# Nanobody substitutions against an ArsR/SmtB family transcription factor

Target, an ArsR/SmtB family transcription factor from Solirubrobacterales: MDEHGELLHIDQPAATRIRQAGLATADAERVAGVLKGLADPTRLNLALALRDGQELCVCDLSWIARRSQNLVSHHMKVLRTEGLVTARKDGKMTMFKLTPTGHALVTIAGHLADRSHS

Starting nanobody, numbered sequentially along the chain: DVQLVESGGGSVQAGGSLRLSCAASGRISSFLVMAWFRQAPGKEREFVVAILPAASIASYADSVKGRFTISVDNAKDTVYLQMNSLKPEDTAVYYCAAISVSGGKRPPTVYWGLGTQVTVSS

Folding the sequences together gives this model.
């Protein structure tokens, strides 16, 4: 029998229990999306800058990260889509800050980095 | 719909301690994050601490590190904030937050409590 066949070599009782206990696909996609929002080194550093600076414009973020304003704007859109930042107009500038979700997750991520150095 | 009820606020003198509780109407282990925020008069709501309730991994704002401790009782669906060495600048309304993810591409949902007042006099 072909060892690639699904019916031949599964541990039926254990595999059945694991399948039945599995996370719903929509929940897994939602959690993965939130985590993916921070799974880029540049984007994580921009989010950490917002934690430290409270509210920053694209120009501030571009200077801090040493990246182009176009790239920073792209990353801000990704963070906003995942619900991690909000934007507001302040005169002619767009100001970004972390949402409550963004602040909580970014602070935990910063803690994990600190623990790797202790 | 999730309900969060804070308690334990009050007035203390500088150097004192308070313990806040946040009781959830649902299972707190089902949330991605539980957190405390605070808002002083005339200021925006600011982050205090967050915890991953399933893993007991917590992280604190720099202004409260070493003085505040968050803990979770999953059996009682309650989150606690032990606040020691309180300072006048800790005076604020303290809000419990539960951060949930849902299916699809919607942003995470944040549930807020009504808040509990903490006043620290010099």

All structures and binding changes here were computed predictions, and none was measured.

## CDR1 and target Leu105

For the L32N variant, the interface was predicted to bind worse. Binder Leu32, in CDR1, had rested against target Leu105, and with asparagine there the complex could not be modelled reliably. A polar amide was probably a poor partner for that hydrocarbon surface.

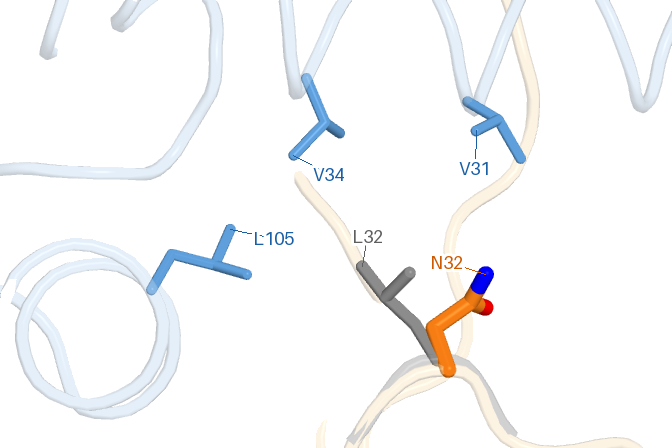
L32N laid onto the earlier pose beside target Val31, Val34 and Leu105, with the old side chain gray, the new one orange and target residues blue. The close-ups each come from a single predicted structure, whose polar contacts are dashed; only those that persist from model to model count as bonds in the text.

L32P was flagged as a possible affinity loss in the prediction, again without a trustworthy pose. Proline is nonpolar, but it may have been too short to reach target Leu105, or its ring may have distorted CDR1. The starting design remained the template.

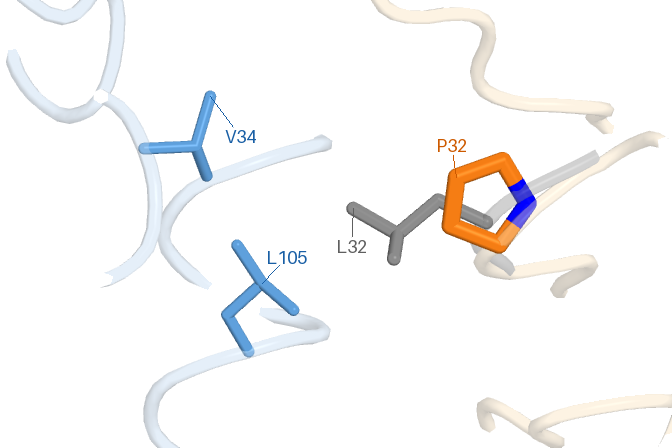
L32P laid onto the earlier pose, near target Val34 and Leu105.

## CDR2 and CDR3 along the target helices

Predicted binding after L52Y/R106D was weaker. Binder Leu52, in CDR2, had sat against target Ile108, while Arg106, in CDR3, only grazed target Arg30. No dependable pose emerged, so crowding by the tyrosine could not be separated from the charge reversal.

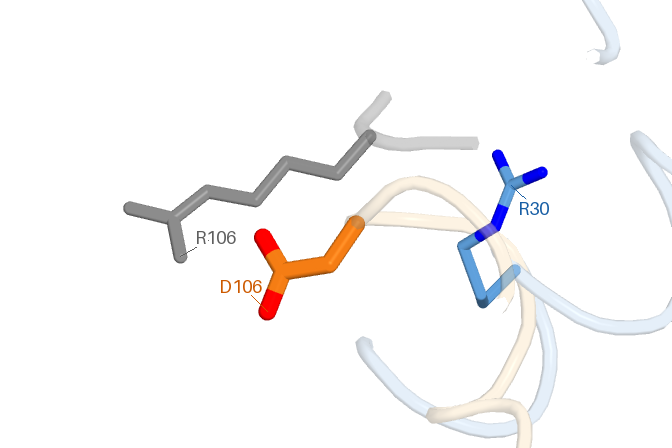
R106D laid onto the earlier pose, with target Arg30.

In this binder, L32I/A50D/R106S/P108Q left computed binding about the same, although the pose shifted. Binder Ala50 had lain against target Ala104 and Ile108; Asp50 instead hydrogen-bonded to target Thr107 and the backbone of Ala104. Binder Ile32 only brushed target Ile108, Ser106 made no lasting contact, and Gln108 gave up the proline's hold on target Val34 and Thr101.

Elsewhere, binder Val33 met target Ala104, binder Ile57 met target His111, and the binder's Arg45 backbone bonded to target Lys97. Binder Phe47 left target Ala104 and Thr107, and binder Ser59 lost its hydrogen bond to the Thr107 backbone. Gains and losses apparently cancelled, and the template was kept.

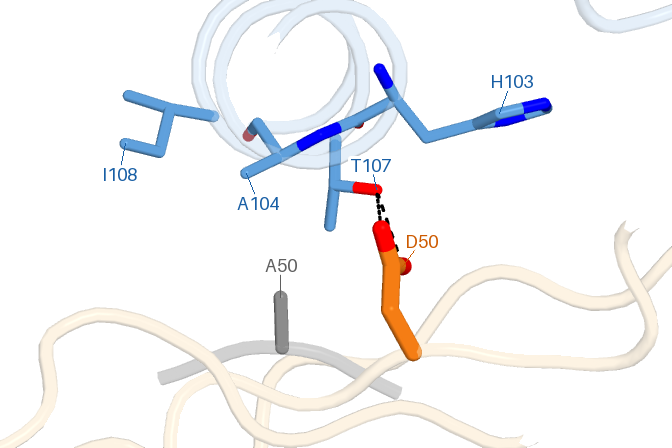
A50D with target His103, Ala104, Thr107 and Ile108.

A58N/S102D appeared in the model to impair binding. Binder Ala58 had only skimmed target His111, and binder Ser102 had been as marginal at target Arg30. An aspartate near an arginine might have seemed attractive, but no reliable pose formed, and such faint original contacts did not explain the loss.

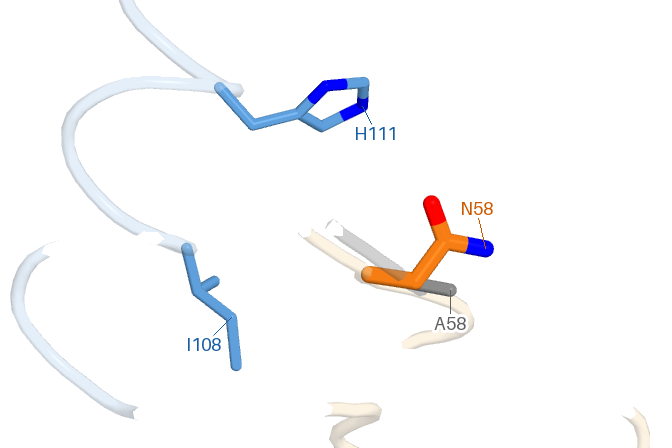
A58N laid onto the earlier pose, near target Ile108 and His111.

With L32D/S102W, predicted binding weakened and the placement became uncertain. Aspartate put a charge where binder Leu32 had met target Leu105, and tryptophan added bulk near target Arg30. The earlier single substitutions made position 32 a suspect, without clearing the tryptophan.

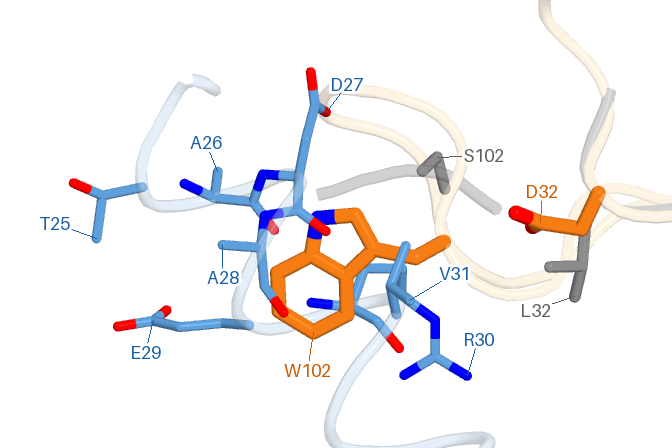
S102W and L32D laid onto the earlier pose, beside the target stretch from Thr25 to Val31.

For the A50P/I99H/G104Q/K105D variant, the computed interface was poorer, with no credible pose. Binder Ala50 and Ile99 had supplied nonpolar contacts, the first to target Ala104 and Ile108 and the second to target Thr101. Binder Gly104 and Lys105 had hovered near target Arg30. Proline might have strained the strand at the base of CDR2, or histidine might have fitted badly, but no single cause was isolated.

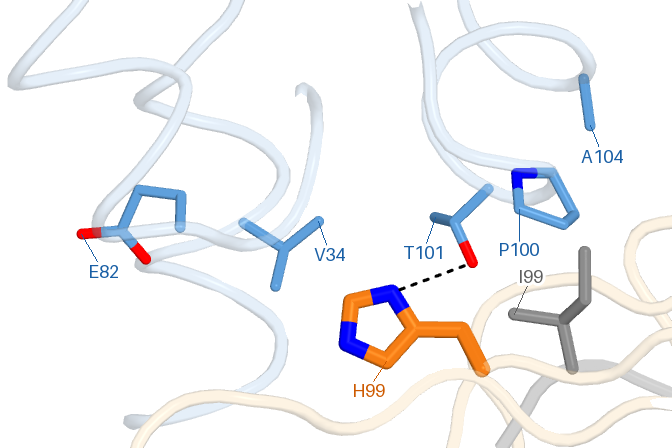
I99H with target Val34, Glu82, Pro100, Thr101 and Ala104.

## Binder positions 32 and 59

L32F/S59A/G103A/R106P registered as a possible affinity gain in the prediction and became the template. Binder Phe32 kept the contact with target Leu105 and extended it to Val31 and Val34, as suits a broad ring on an aliphatic patch. Binder Ala59 lost the serine's hydrogen bond to the target Thr107 backbone but still nestled against Thr107, Ile108 and His111.

In CDR3, Ala103 made no steady contact, and Pro106 lay loosely by target Thr81 and Glu82, whereas the arginine had been near target Arg30. The wider hydrophobic contact was a plausible contributor, as was a stiffer loop, but the credit belonged to the set.

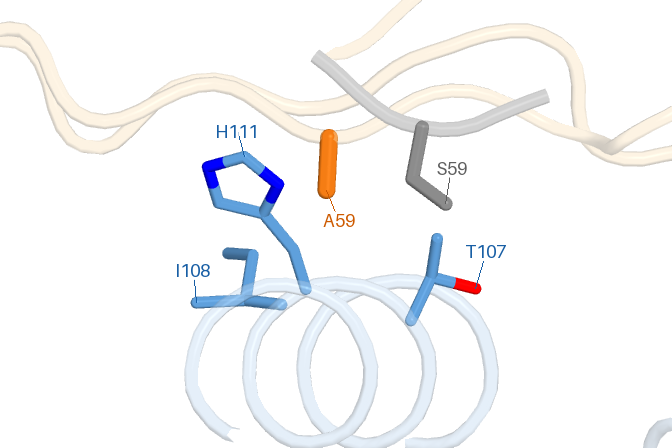
S59A with target Thr107, Ile108 and His111.

Predicted binding after A59S/K105Q was much weaker, and the pose was no longer dependable. Binder Ala59 had sat against target Thr107, Ile108 and His111, while binder Lys105 had no stable partner. That pointed to the restored hydroxyl, yet the starting design had accommodated Ser59, so any penalty presumably depended on the surrounding substitutions.

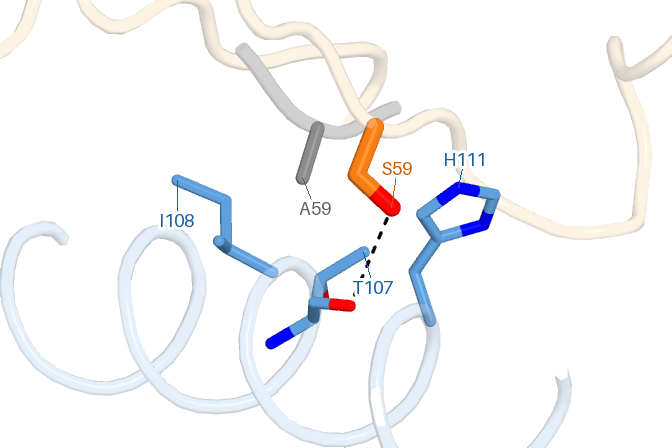
A59S with target Thr107, Ile108 and His111.

In this binder, F32S/I57V/A59T/I99L sharply reduced computed binding and left no convincing pose. Serine removed the ring that had covered target Val31, Val34 and Leu105, and threonine brought a branched, polar group to the site by target Thr107. Binder Ile57, which grazed target Ile108, was shortened, and Ile99, against target Thr101, was reshaped. Several nonpolar contacts were at stake together, so none could be singled out.

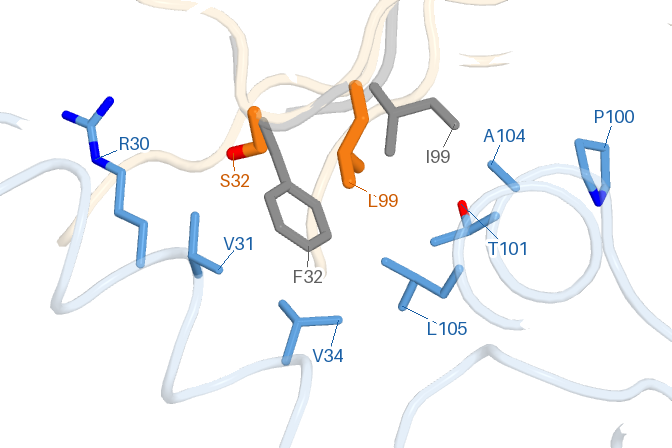
F32S and I99L laid onto the earlier pose, with target residues including Val31, Val34, Thr101 and Leu105.

## The rim of the interface

F31S/V110I appeared in the model to enhance binding, and it was carried forward. Binder Phe31 had had no steady partner, and Ser31 came only lightly against target Arg30. Binder Ile110 brushed target Pro100 as well as Thr101, which the valine had already grazed. The pose shifted, and binder Phe32 lost its contacts with target Val31 and Leu105. These contacts did not account for the gain, which may have come from the overall reseating.

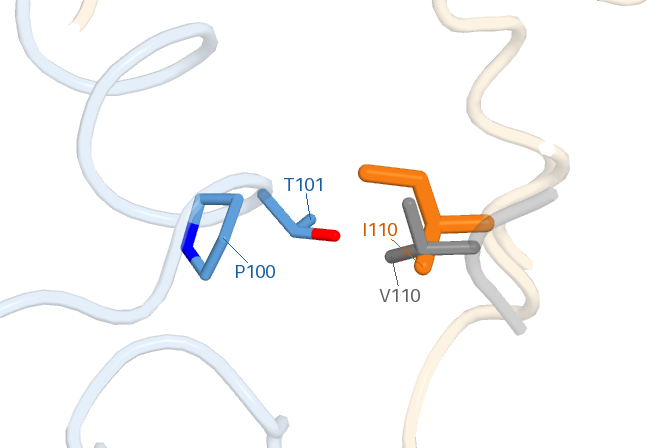
V110I with target Pro100 and Thr101.

With A58Y/V101Y/A103L/P107A, predicted binding fell. Binder Tyr58 still only skimmed target His111, and Tyr101 lay against target Val34 as the valine had. Binder Leu103 lost the alanine's light contact with target Glu29 and Gly33, while Ala107 settled against target Glu82. The larger side chains found no new partners, and removing a proline may have loosened CDR3, but the contacts gave no clear cause.

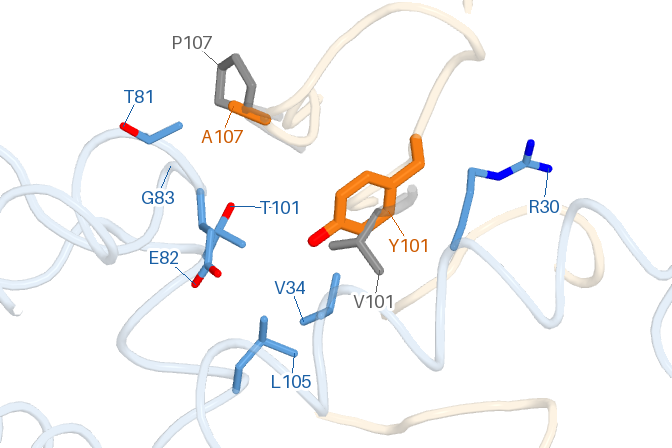
V101Y and P107A with target residues including Arg30, Val34, Glu82 and Leu105.

For the I51M/A58M variant, the interface was predicted to bind no differently, and the template stood. The CDR2 methionines remained as peripheral as the residues they replaced, position 51 by target Ile108 and position 58 by target His111. Extra hydrocarbon evidently added little there.

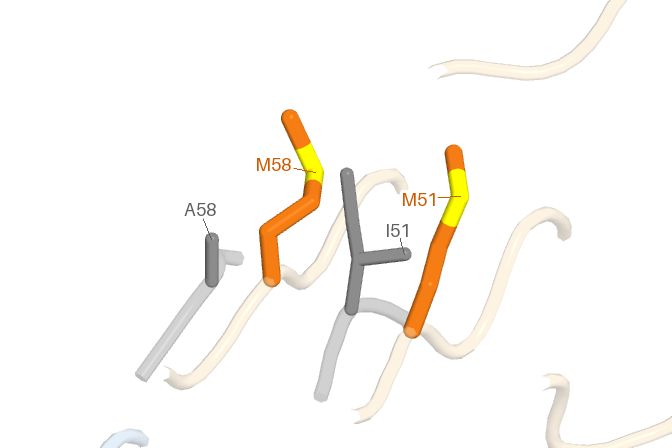
A58M and I51M, with no target residue close enough to be drawn.

S30G/K105Q came out as probably neutral for predicted affinity and was not adopted. Binder Gly30 lost the serine's faint contact with target Asp27, and binder position 105 stayed without a partner. This tolerance of Gln105 strengthened the case against Ser59 in the A59S/K105Q variant, although the template had changed in between.

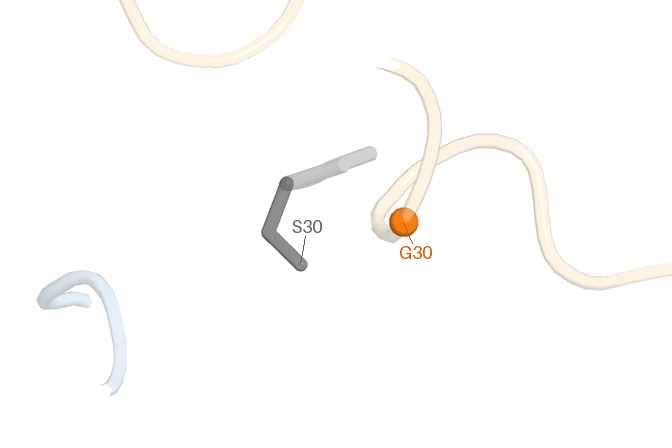
S30G, with the old binder laid onto the new pose and no target residue close enough to be drawn.

## CDR3 and the flanks of the site

Predicted binding after P107R was essentially the same. Binder Pro107 had lain loosely by target Thr81, Glu82 and Gly83; the arginine pressed against the latter pair and hydrogen-bonded to the Thr81 backbone. Meanwhile binder Val101 lost its contact with target Val34, which may have offset the gain. Proline stayed in the template.

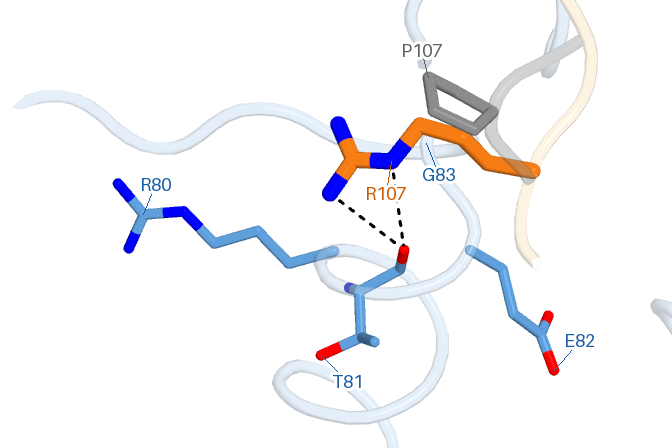
P107R with target Arg80, Thr81, Glu82 and Gly83.

In this binder, S100R boosted computed binding and was taken into the template. Neither serine nor arginine at this CDR3 position touched the target steadily. Further along the loop, however, the backbones of binder Ser102 and Pro106 gained hydrogen bonds to target Lys36, and that of Ala103 bonded to target Glu29. Binder Ala50 lost its contact with target Ala104. As a lone substitution, the arginine earned the credit, probably by changing how CDR3 presented its backbone.

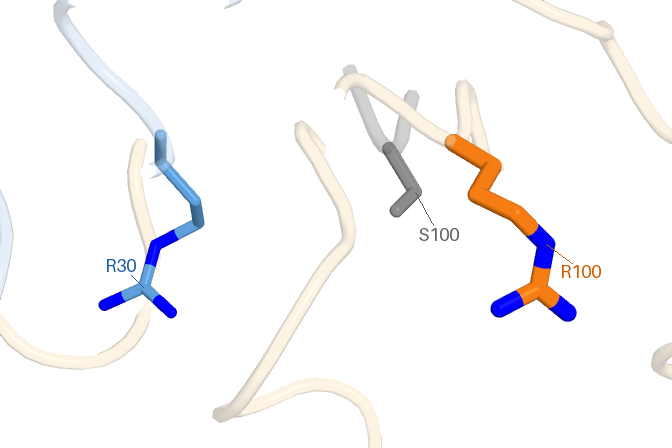
S100R with target Arg30.

S30D/I57Q/I99V/P106V appeared in the model to leave binding about unchanged, and it was not retained. Binder Asp30 only grazed target Arg30, losing the backbone hydrogen bond made by Ser30. Binder Gln57 traded the isoleucine's contact with target Leu112 for hydrogen bonds to His111 and Arg115. Binder Val99 met target Leu105 instead of Thr101, and Val106 preserved the backbone bond to target Lys36.

Binder Ala50 regained target Ala104 and binder Ile110 closed on target Pro100, but binder Val33 and Ala103 left target Ile108 and Ala32, respectively. The exchanges seemed to balance.

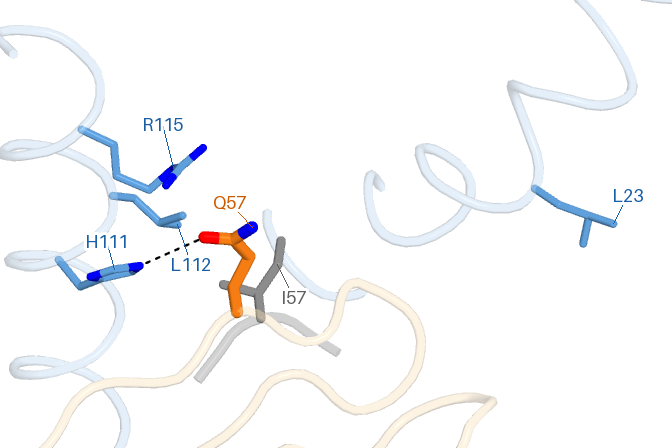
I57Q with target Leu23, His111, Leu112 and Arg115.

## What the predictions favored

The best design combined L32F/S59A/G103A/R106P, F31S/V110I and S100R. It had a confidently modelled interface and was predicted to bind far better than the starting nanobody.

Final sequence: DVQLVESGGGSVQAGGSLRLSCAASGRISSSFVMAWFRQAPGKEREFVVAILPAASIAAYADSVKGRFTISVDNAKDTVYLQMNSLKPEDTAVYYCAAIRVSAGKPPPTIYWGLGTQVTVSS

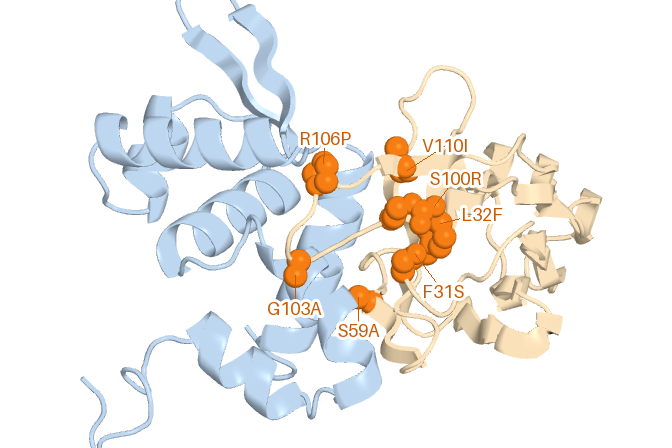
The whole final complex, with the target pale blue, the binder pale orange and side chains that differ from the start as orange spheres.

The predictions favored a largely nonpolar surface along the target helix from Pro100 to Leu112. The binder's framework supplied aromatics, with Phe37 and Trp112 on target Pro100 and Phe47 on target His103, Ala104 and Thr107, while binder Glu44 formed a salt bridge to target Lys97. Aliphatic binder residues did the rest: Val33, Ala50, Leu52 and Ala59 around target Ile108, Ile57 on target Leu112, and Ile99, Val101 and Pro108 over target Thr101 and Leu105.

The target's polar stretch from Asp27 to Lys36 was best met by binder backbone, from Ser29, Ser30, Ala55, Ser102, Ala103 and Pro106. Loop shape therefore seemed to matter, and Arg100 helped without a steady contact of its own.

At binder position 32, the predictions favored a sizeable hydrophobic side chain, even though Phe32 was no longer a main contact in the final pose. Asparagine or proline there was enough to lower predicted binding, and aspartate and serine appeared only in poorer variants. At position 59, alanine looked safer than serine or threonine once the template had changed. Added bulk at position 58 brought no predicted benefit, and neither did variants with new side-chain hydrogen bonds from positions 50, 57 or 107, each of which also gave up nonpolar contact.